Student: The target is the Toprim domain of recombination protein RecR from Anoxybacillus flavithermus: SIICVVQDPKDVIAMEKMKEYNGLYHVLHGAISPMEGIGPEDIKIAELLRRLQDETVQEVILATNPNIEGEATAMYISRLLKPTGVKITRIAHGLP

The starting minibinder is: MNHDFSKWTDRELLVRMYELFGKVIALLIEADNRGGARVVYSDEMNALIDEFVEAYREFFRRR

Predicted starting complex, target first:
């Protein structure tokens, strides 16, 4: 399966409207922010890791928002998932 | 590689993390200078990401 990682539930709706993706979603409910003191334990990253251990996942699409916090979140998740060997991709400017 | 941030101040870590963000974003824009939907992180991007994560872990360990 493929999991598309987004920051909040409305992003699922936006992604569904594009009709280019027909897979699973993981909603983080936030984004990391070094300046604001929001770390990875403050959002649903641990839940993502457990889900990857319990499911056969072939690709993780990092679809966090195209801003500093969204990119920081994607970078952190990318590094965290790298040892698992799953294919990791980042949506550049594709999310409406 | 091993990035030892243990002697860096909180301010130095924050500045470095934001600097690393900028470098990765610039590389992503360069990689997606067309209309590509998804980008695979390059070796250069992954090296910058590794450094960011180590700085980030040290920064949040202190909190």
């Amino acid at each position: 399966s493929i999991i598309c990682v987004v920051q909040d539930p409305k992003d699922v709706i936006a992604m569904e409207k594009m009709k280019e993706y027909n897979g699973l979603y993981h909603v983080l409910h936030g984004a990391i922010s070094p300046m604001e003191g929001i770390g990875p334990e403050d959002i649903k990253i641990a839940e993502l890791l457990r889900r990857l251990q319990d499911e056969t996942v072939q690709e993780v699409i990092l679809a966090t928002n195209p801003n500093i916090e969204g990119e920081a979140t994607a970078m952190y998740i990318s590094r965290l998932l790298k040892p698992t060997g799953v294919k990791i991709t980042r949506i550049a400017h594709g999310l409406p | 590689m091993n990035h030892d941030f243990s002697k860096w101040t909180d301010r130095e870590l924050l500045v470095r993390m934001y600097e690393l963000f900028g470098k990765v974003i610039a590389l992503l824009i360069e990689a997606d200078n067309r209309g590509g939907a998804r980008v695979v992180y390059s070796d250069e991007m992954n090296a910058l990401i590794d450094e960011f994560v180590e700085a980030y872990r040290e920064f949040f360990r202190r909190r």

How does it sit?

Tutor: All structures and outcomes here are computed predictions, with nothing measured experimentally. Two binder helices cover a largely nonpolar target surface around P34, I68, M75 and Y76. The loop between them pairs with the backbone of target R90, while binder D50 and E54 form salt bridges with target R79.

Student: What does I25M do in the first helix?

Tutor: It is computed to be neutral. Either nonpolar side chain rests against target E71, and I25 stays.

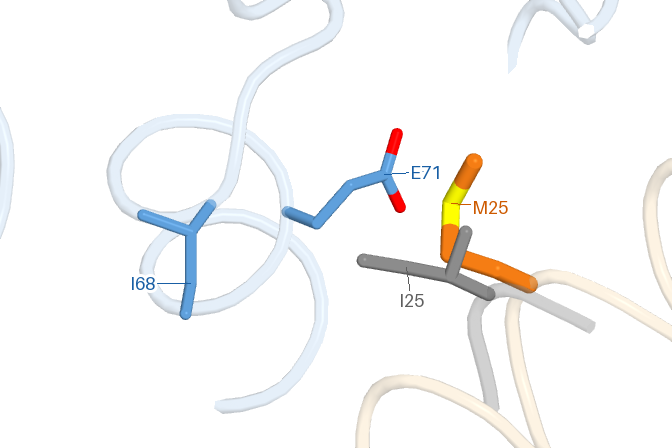
I25M near target I68 and E71, with the old side chain gray, the new orange and target residues blue. Only one of the repeated predictions is pictured each time, with dashes for its possible hydrogen bonds; only those that persist from model to model count as bonds in the text.

Student: And R38K in the loop, with Y56H in the second helix?

Tutor: The modelled interaction gets much weaker. Binder R38 offers a salt bridge to target E59, and Y56 nestles among target I32, P34, P40 and Y76. Polar histidine may suit that patch poorly, but this candidate cannot be placed reliably, and neither mutation can be blamed alone.

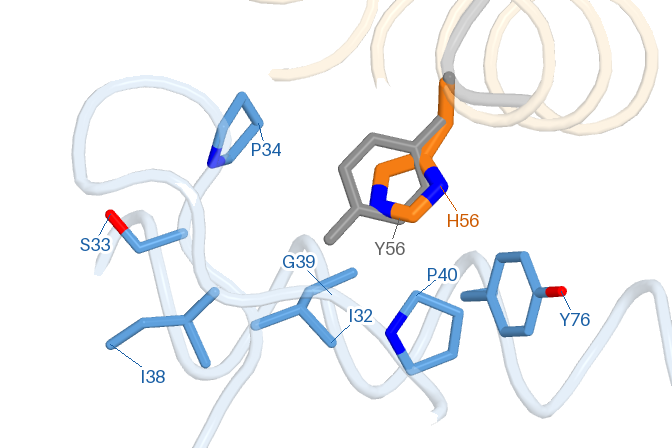
Y56H laid onto the earlier design's pose, near target I32, P34, P40 and Y76.

Student: What about A37T in the loop and N46K in the second helix?

Tutor: The pair is computed to be unfavorable. T37 gains a backbone hydrogen bond with target A92, while position 46 loses faint contact with target S78 and K82. Lysine might be repelled by target K82, but the cause is unclear.

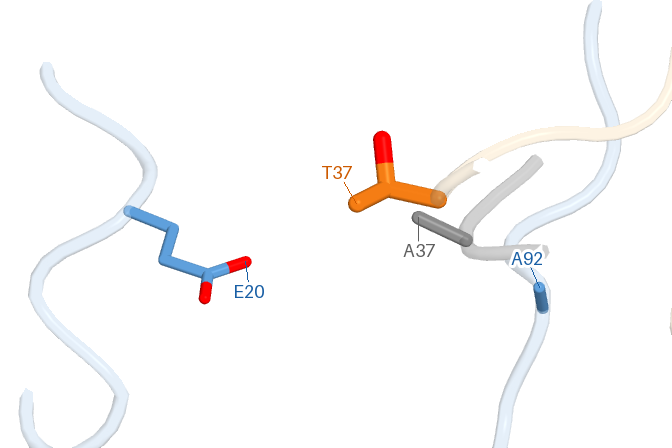
A37T with target E20 and A92.

Student: Does the loop mutation V40A matter?

Tutor: The modelled interaction hardly changes. Both residues only graze target I88 and T89, which may explain the tolerance, although binder Y18 loses contact with target M35.

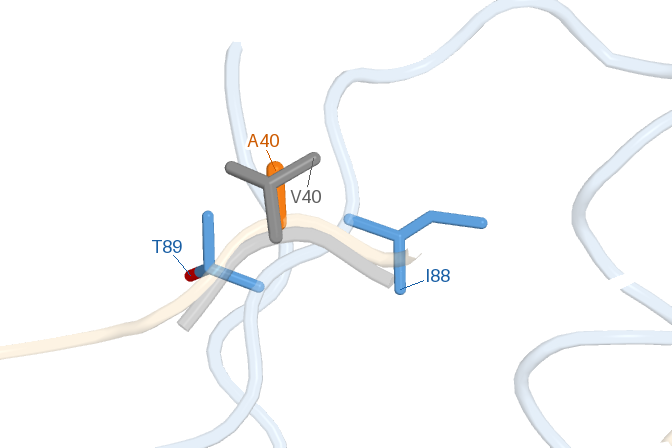
V40A beside target I88 and T89.

Student: What happens with Y56F?

Tutor: The modelled interaction gets stronger, making this the best design so far. Phenylalanine keeps target I32, P40 and Y76, giving up contact with P34 and a hydrogen bond to the I38 backbone. Perhaps that bond does not repay the cost of taking tyrosine's hydroxyl out of water.

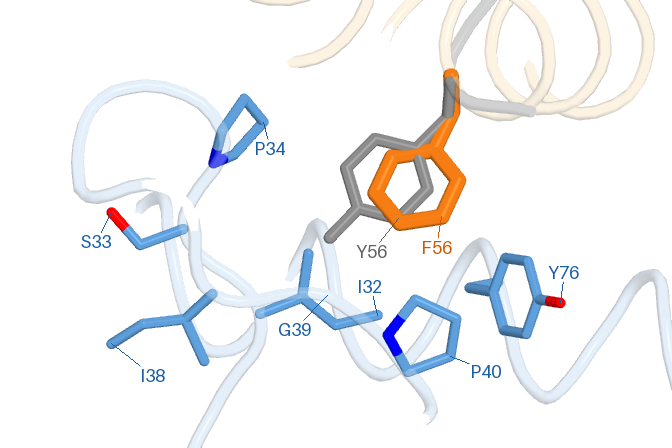
Y56F among target I32, P34, I38, P40 and Y76.

Student: With F56 kept, how does L20K in the first helix fare?

Tutor: It is computed to be unfavorable. Leucine only brushes target M75, and lysine finds no lasting partner. However, binder L14, Y18 and F21 lose contact with target P34, I68 and A72 respectively, while F21 picks up E71. L20 may help position its helix.

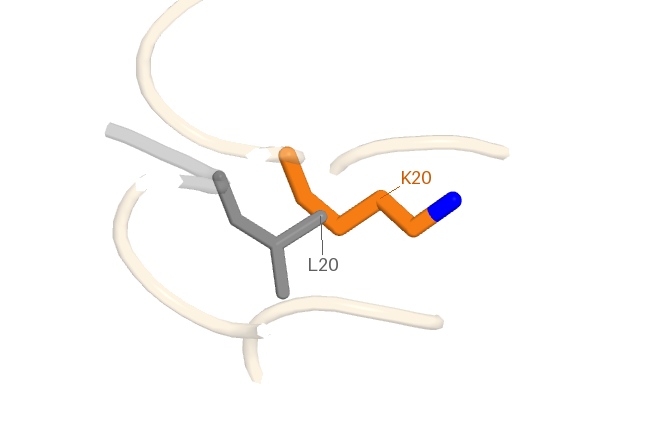
L20K, with no target residue close enough to draw.

Student: And V24K, a turn further along?

Tutor: The modelled interaction gets weaker. Lysine retains valine's contact with target M75 and adds a salt bridge to target E71. Partly burying a charge beside methionine may cost more than the bridge returns.

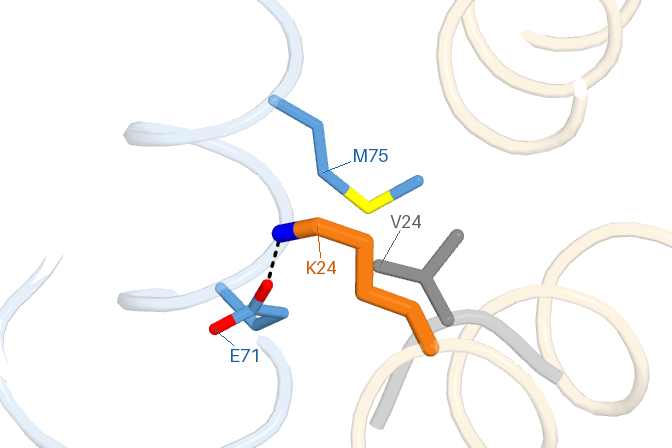
V24K with target E71 and M75.

Student: What does Y41W do in the loop?

Tutor: This mutation is computed to be unfavorable. Both rings lie against target S78 and R90. Tryptophan also reaches target L62 and I88, but trades a hydrogen bond with target E71 for one with S78. Tyrosine's size or bonding partner may fit better.

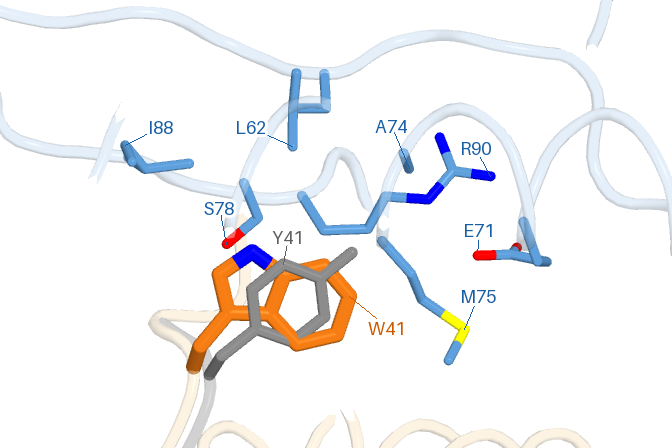
Y41W among target L62, E71, S78, I88 and R90.

Student: How about R63S at the binder's C-terminus?

Tutor: With serine, the modelled interaction gets weaker. Arginine only skims target P34 and G37, and serine holds no stable contact. So small a loss does not explain the result.

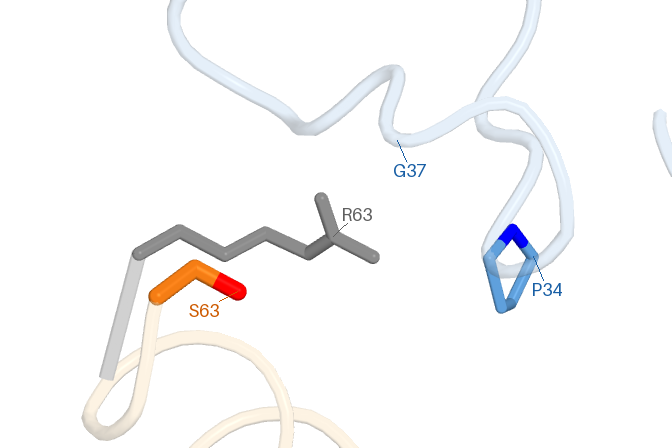
R63S near target P34 and G37.

Student: What of F21I in the first helix?

Tutor: It is computed to be highly favorable, and joins F56 in the best design so far. Isoleucine keeps target I68, A72 and M75, exchanging P34 for E71. A compact, branched side chain probably fits against this target helix better than a broad, rigid ring.

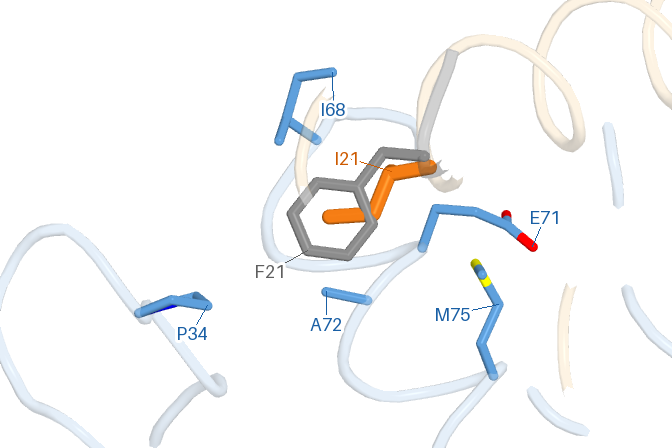
F21I among target P34, I68, E71, A72 and M75.

Student: How does I25M behave alongside I21?

Tutor: Again it is computed to be neutral, so I25 remains. Methionine adds target N67 to the contacts with I68 and E71, and binder R63 gains a hydrogen bond to target G37, without evident benefit.

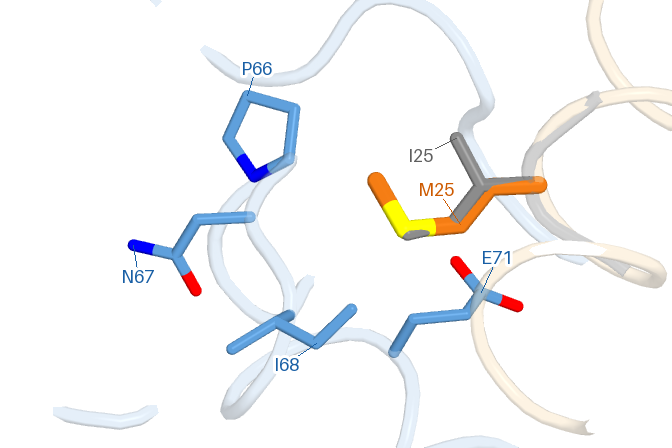
I25M beside target N67, I68 and E71.

Student: And E54D with F56L, both in the second helix?

Tutor: The modelled interaction gets stronger, and both enter the best design so far. The shorter D54 preserves the salt bridge to target R79. L56 touches target I32, P40 and Y76, dropping the P34 contact that F56 makes in the preceding best design. Binder R63 also gains a hydrogen bond to the target G37 backbone. Position 56 apparently needs no ring, though neither mutation can take sole credit.

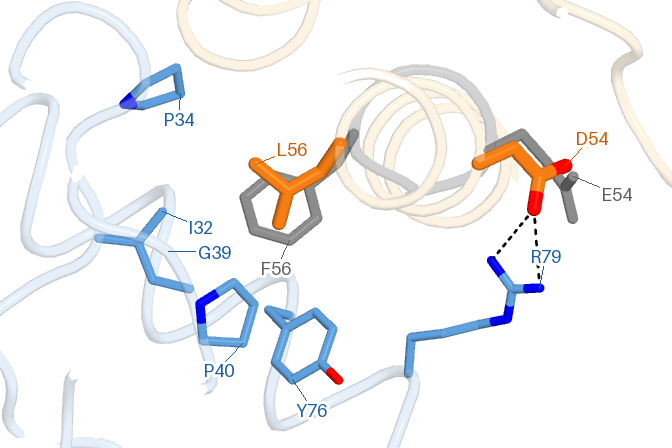
F56L and E54D with target I32, P34, P40, Y76 and R79.

Student: What does M17I change in the first helix?

Tutor: The modelled interaction stays about level, so M17 is retained. Isoleucine scarcely reaches target P34, which methionine leans on. Binder I21 and V24 lose target E71, and L28 loses target R90, while binder F52 gains target Y76, possibly compensating.

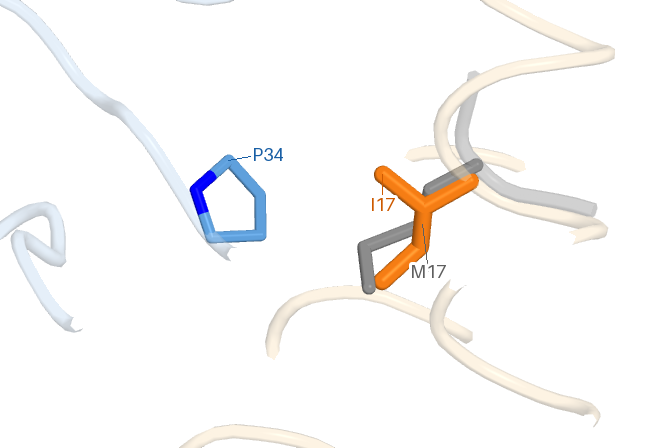
M17I beside target P34.

Student: What about I49Y and R57W in the second helix?

Tutor: Together they are computed to be highly unfavorable. Y49 keeps target M75 and adds S78, while W57 lies against target Y76 and R79, removing a positive charge near the latter. These contacts do not explain the drop; one or both rings may be too bulky.

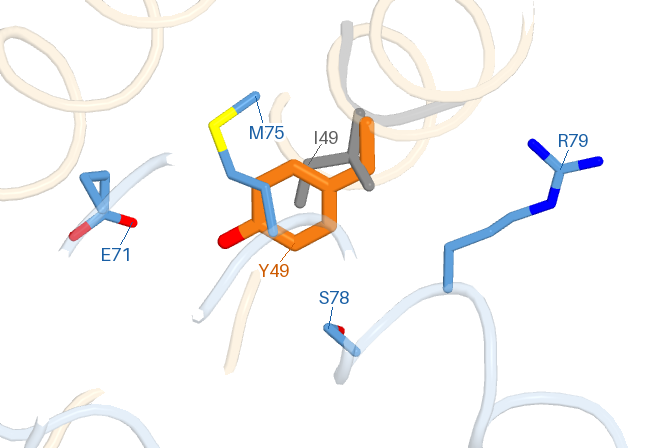
I49Y among target E71, M75, S78 and R79.

Student: And V53W, between those positions?

Tutor: It is computed to be neutral and is not kept. Tryptophan extends valine's contacts with target Y76 and R79 to L80, but binder D50 loses a hydrogen bond and D54 its salt bridge to target R79. Binder R57 also leaves that like charge, so gains and losses may cancel.

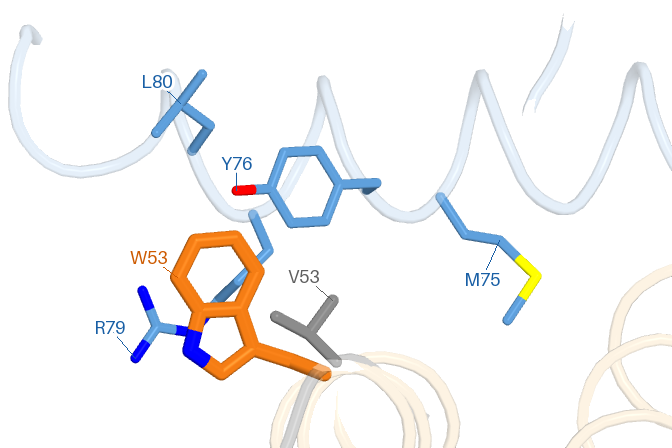
V53W with target Y76, R79 and L80.

Student: How do Y18M and L28K fare in the first helix?

Tutor: The modelled interaction is about the same, and neither carries forward. M18 keeps target P34 but loses M35 and I68. K28 gives up target L95 for a salt bridge with E71 and a hydrogen bond to the I91 backbone, while sitting near positively charged target R90. These effects may offset each other.

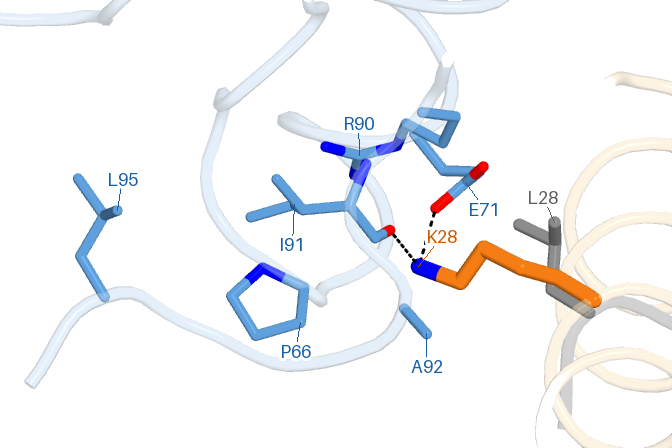
L28K among target E71, R90, I91, A92 and L95.

Student: What about A37P in the loop, with R63Q at the terminus?

Tutor: This candidate is computed to be neutral and is not adopted. Proline preserves the backbone hydrogen bond that A37 now makes with target A92. Glutamine loses arginine's hydrogen bond to target G37 and salt bridge to target D42, suggesting these are dispensable here, unless proline compensates.

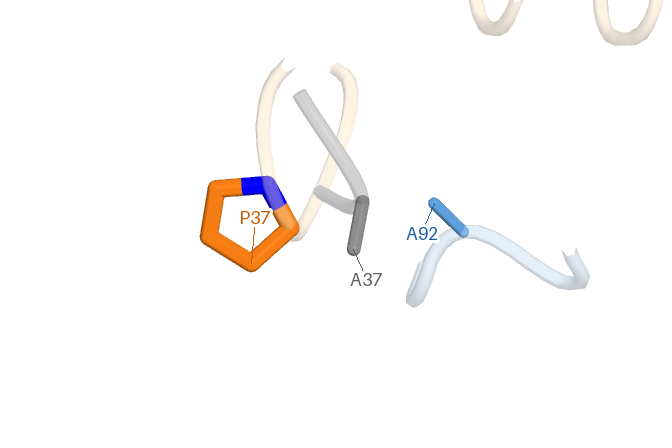
A37P beside target A92.

Student: Which design is best overall?

Tutor: The one carrying F21I, E54D and Y56L, whose modelled interaction is much stronger than the starting design's, with a confidently predicted interface: MNHDFSKWTDRELLVRMYELIGKVIALLIEADNRGGARVVYSDEMNALIDEFVDALREFFRRR

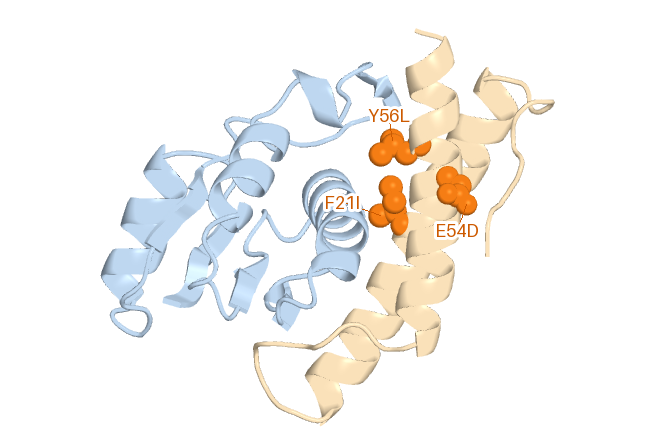
The final complex, with the target pale blue, the binder pale orange and side chains differing from the start as orange spheres.

Student: What does this target want from a binder?

Tutor: The predictions favor moderately sized nonpolar side chains: binder I21 against target I68, A72 and M75, binder V24 and I49 on target M75, and leucine or phenylalanine at 56 against target I32, P40 and Y76. Around these, the favored design pairs its loop backbone with target R90 and A92, and places Y41 by target E71, R38 by target E59, and acidic residues 50 and 54 by target R79.

They disfavor lysine at binder positions 20 and 24, tryptophan at 41 and serine at 63, as well as the pairs R38K with Y56H, A37T with N46K, and I49Y with R57W. A close nonpolar fit appears to count for more than added bulk or extra polar bonds.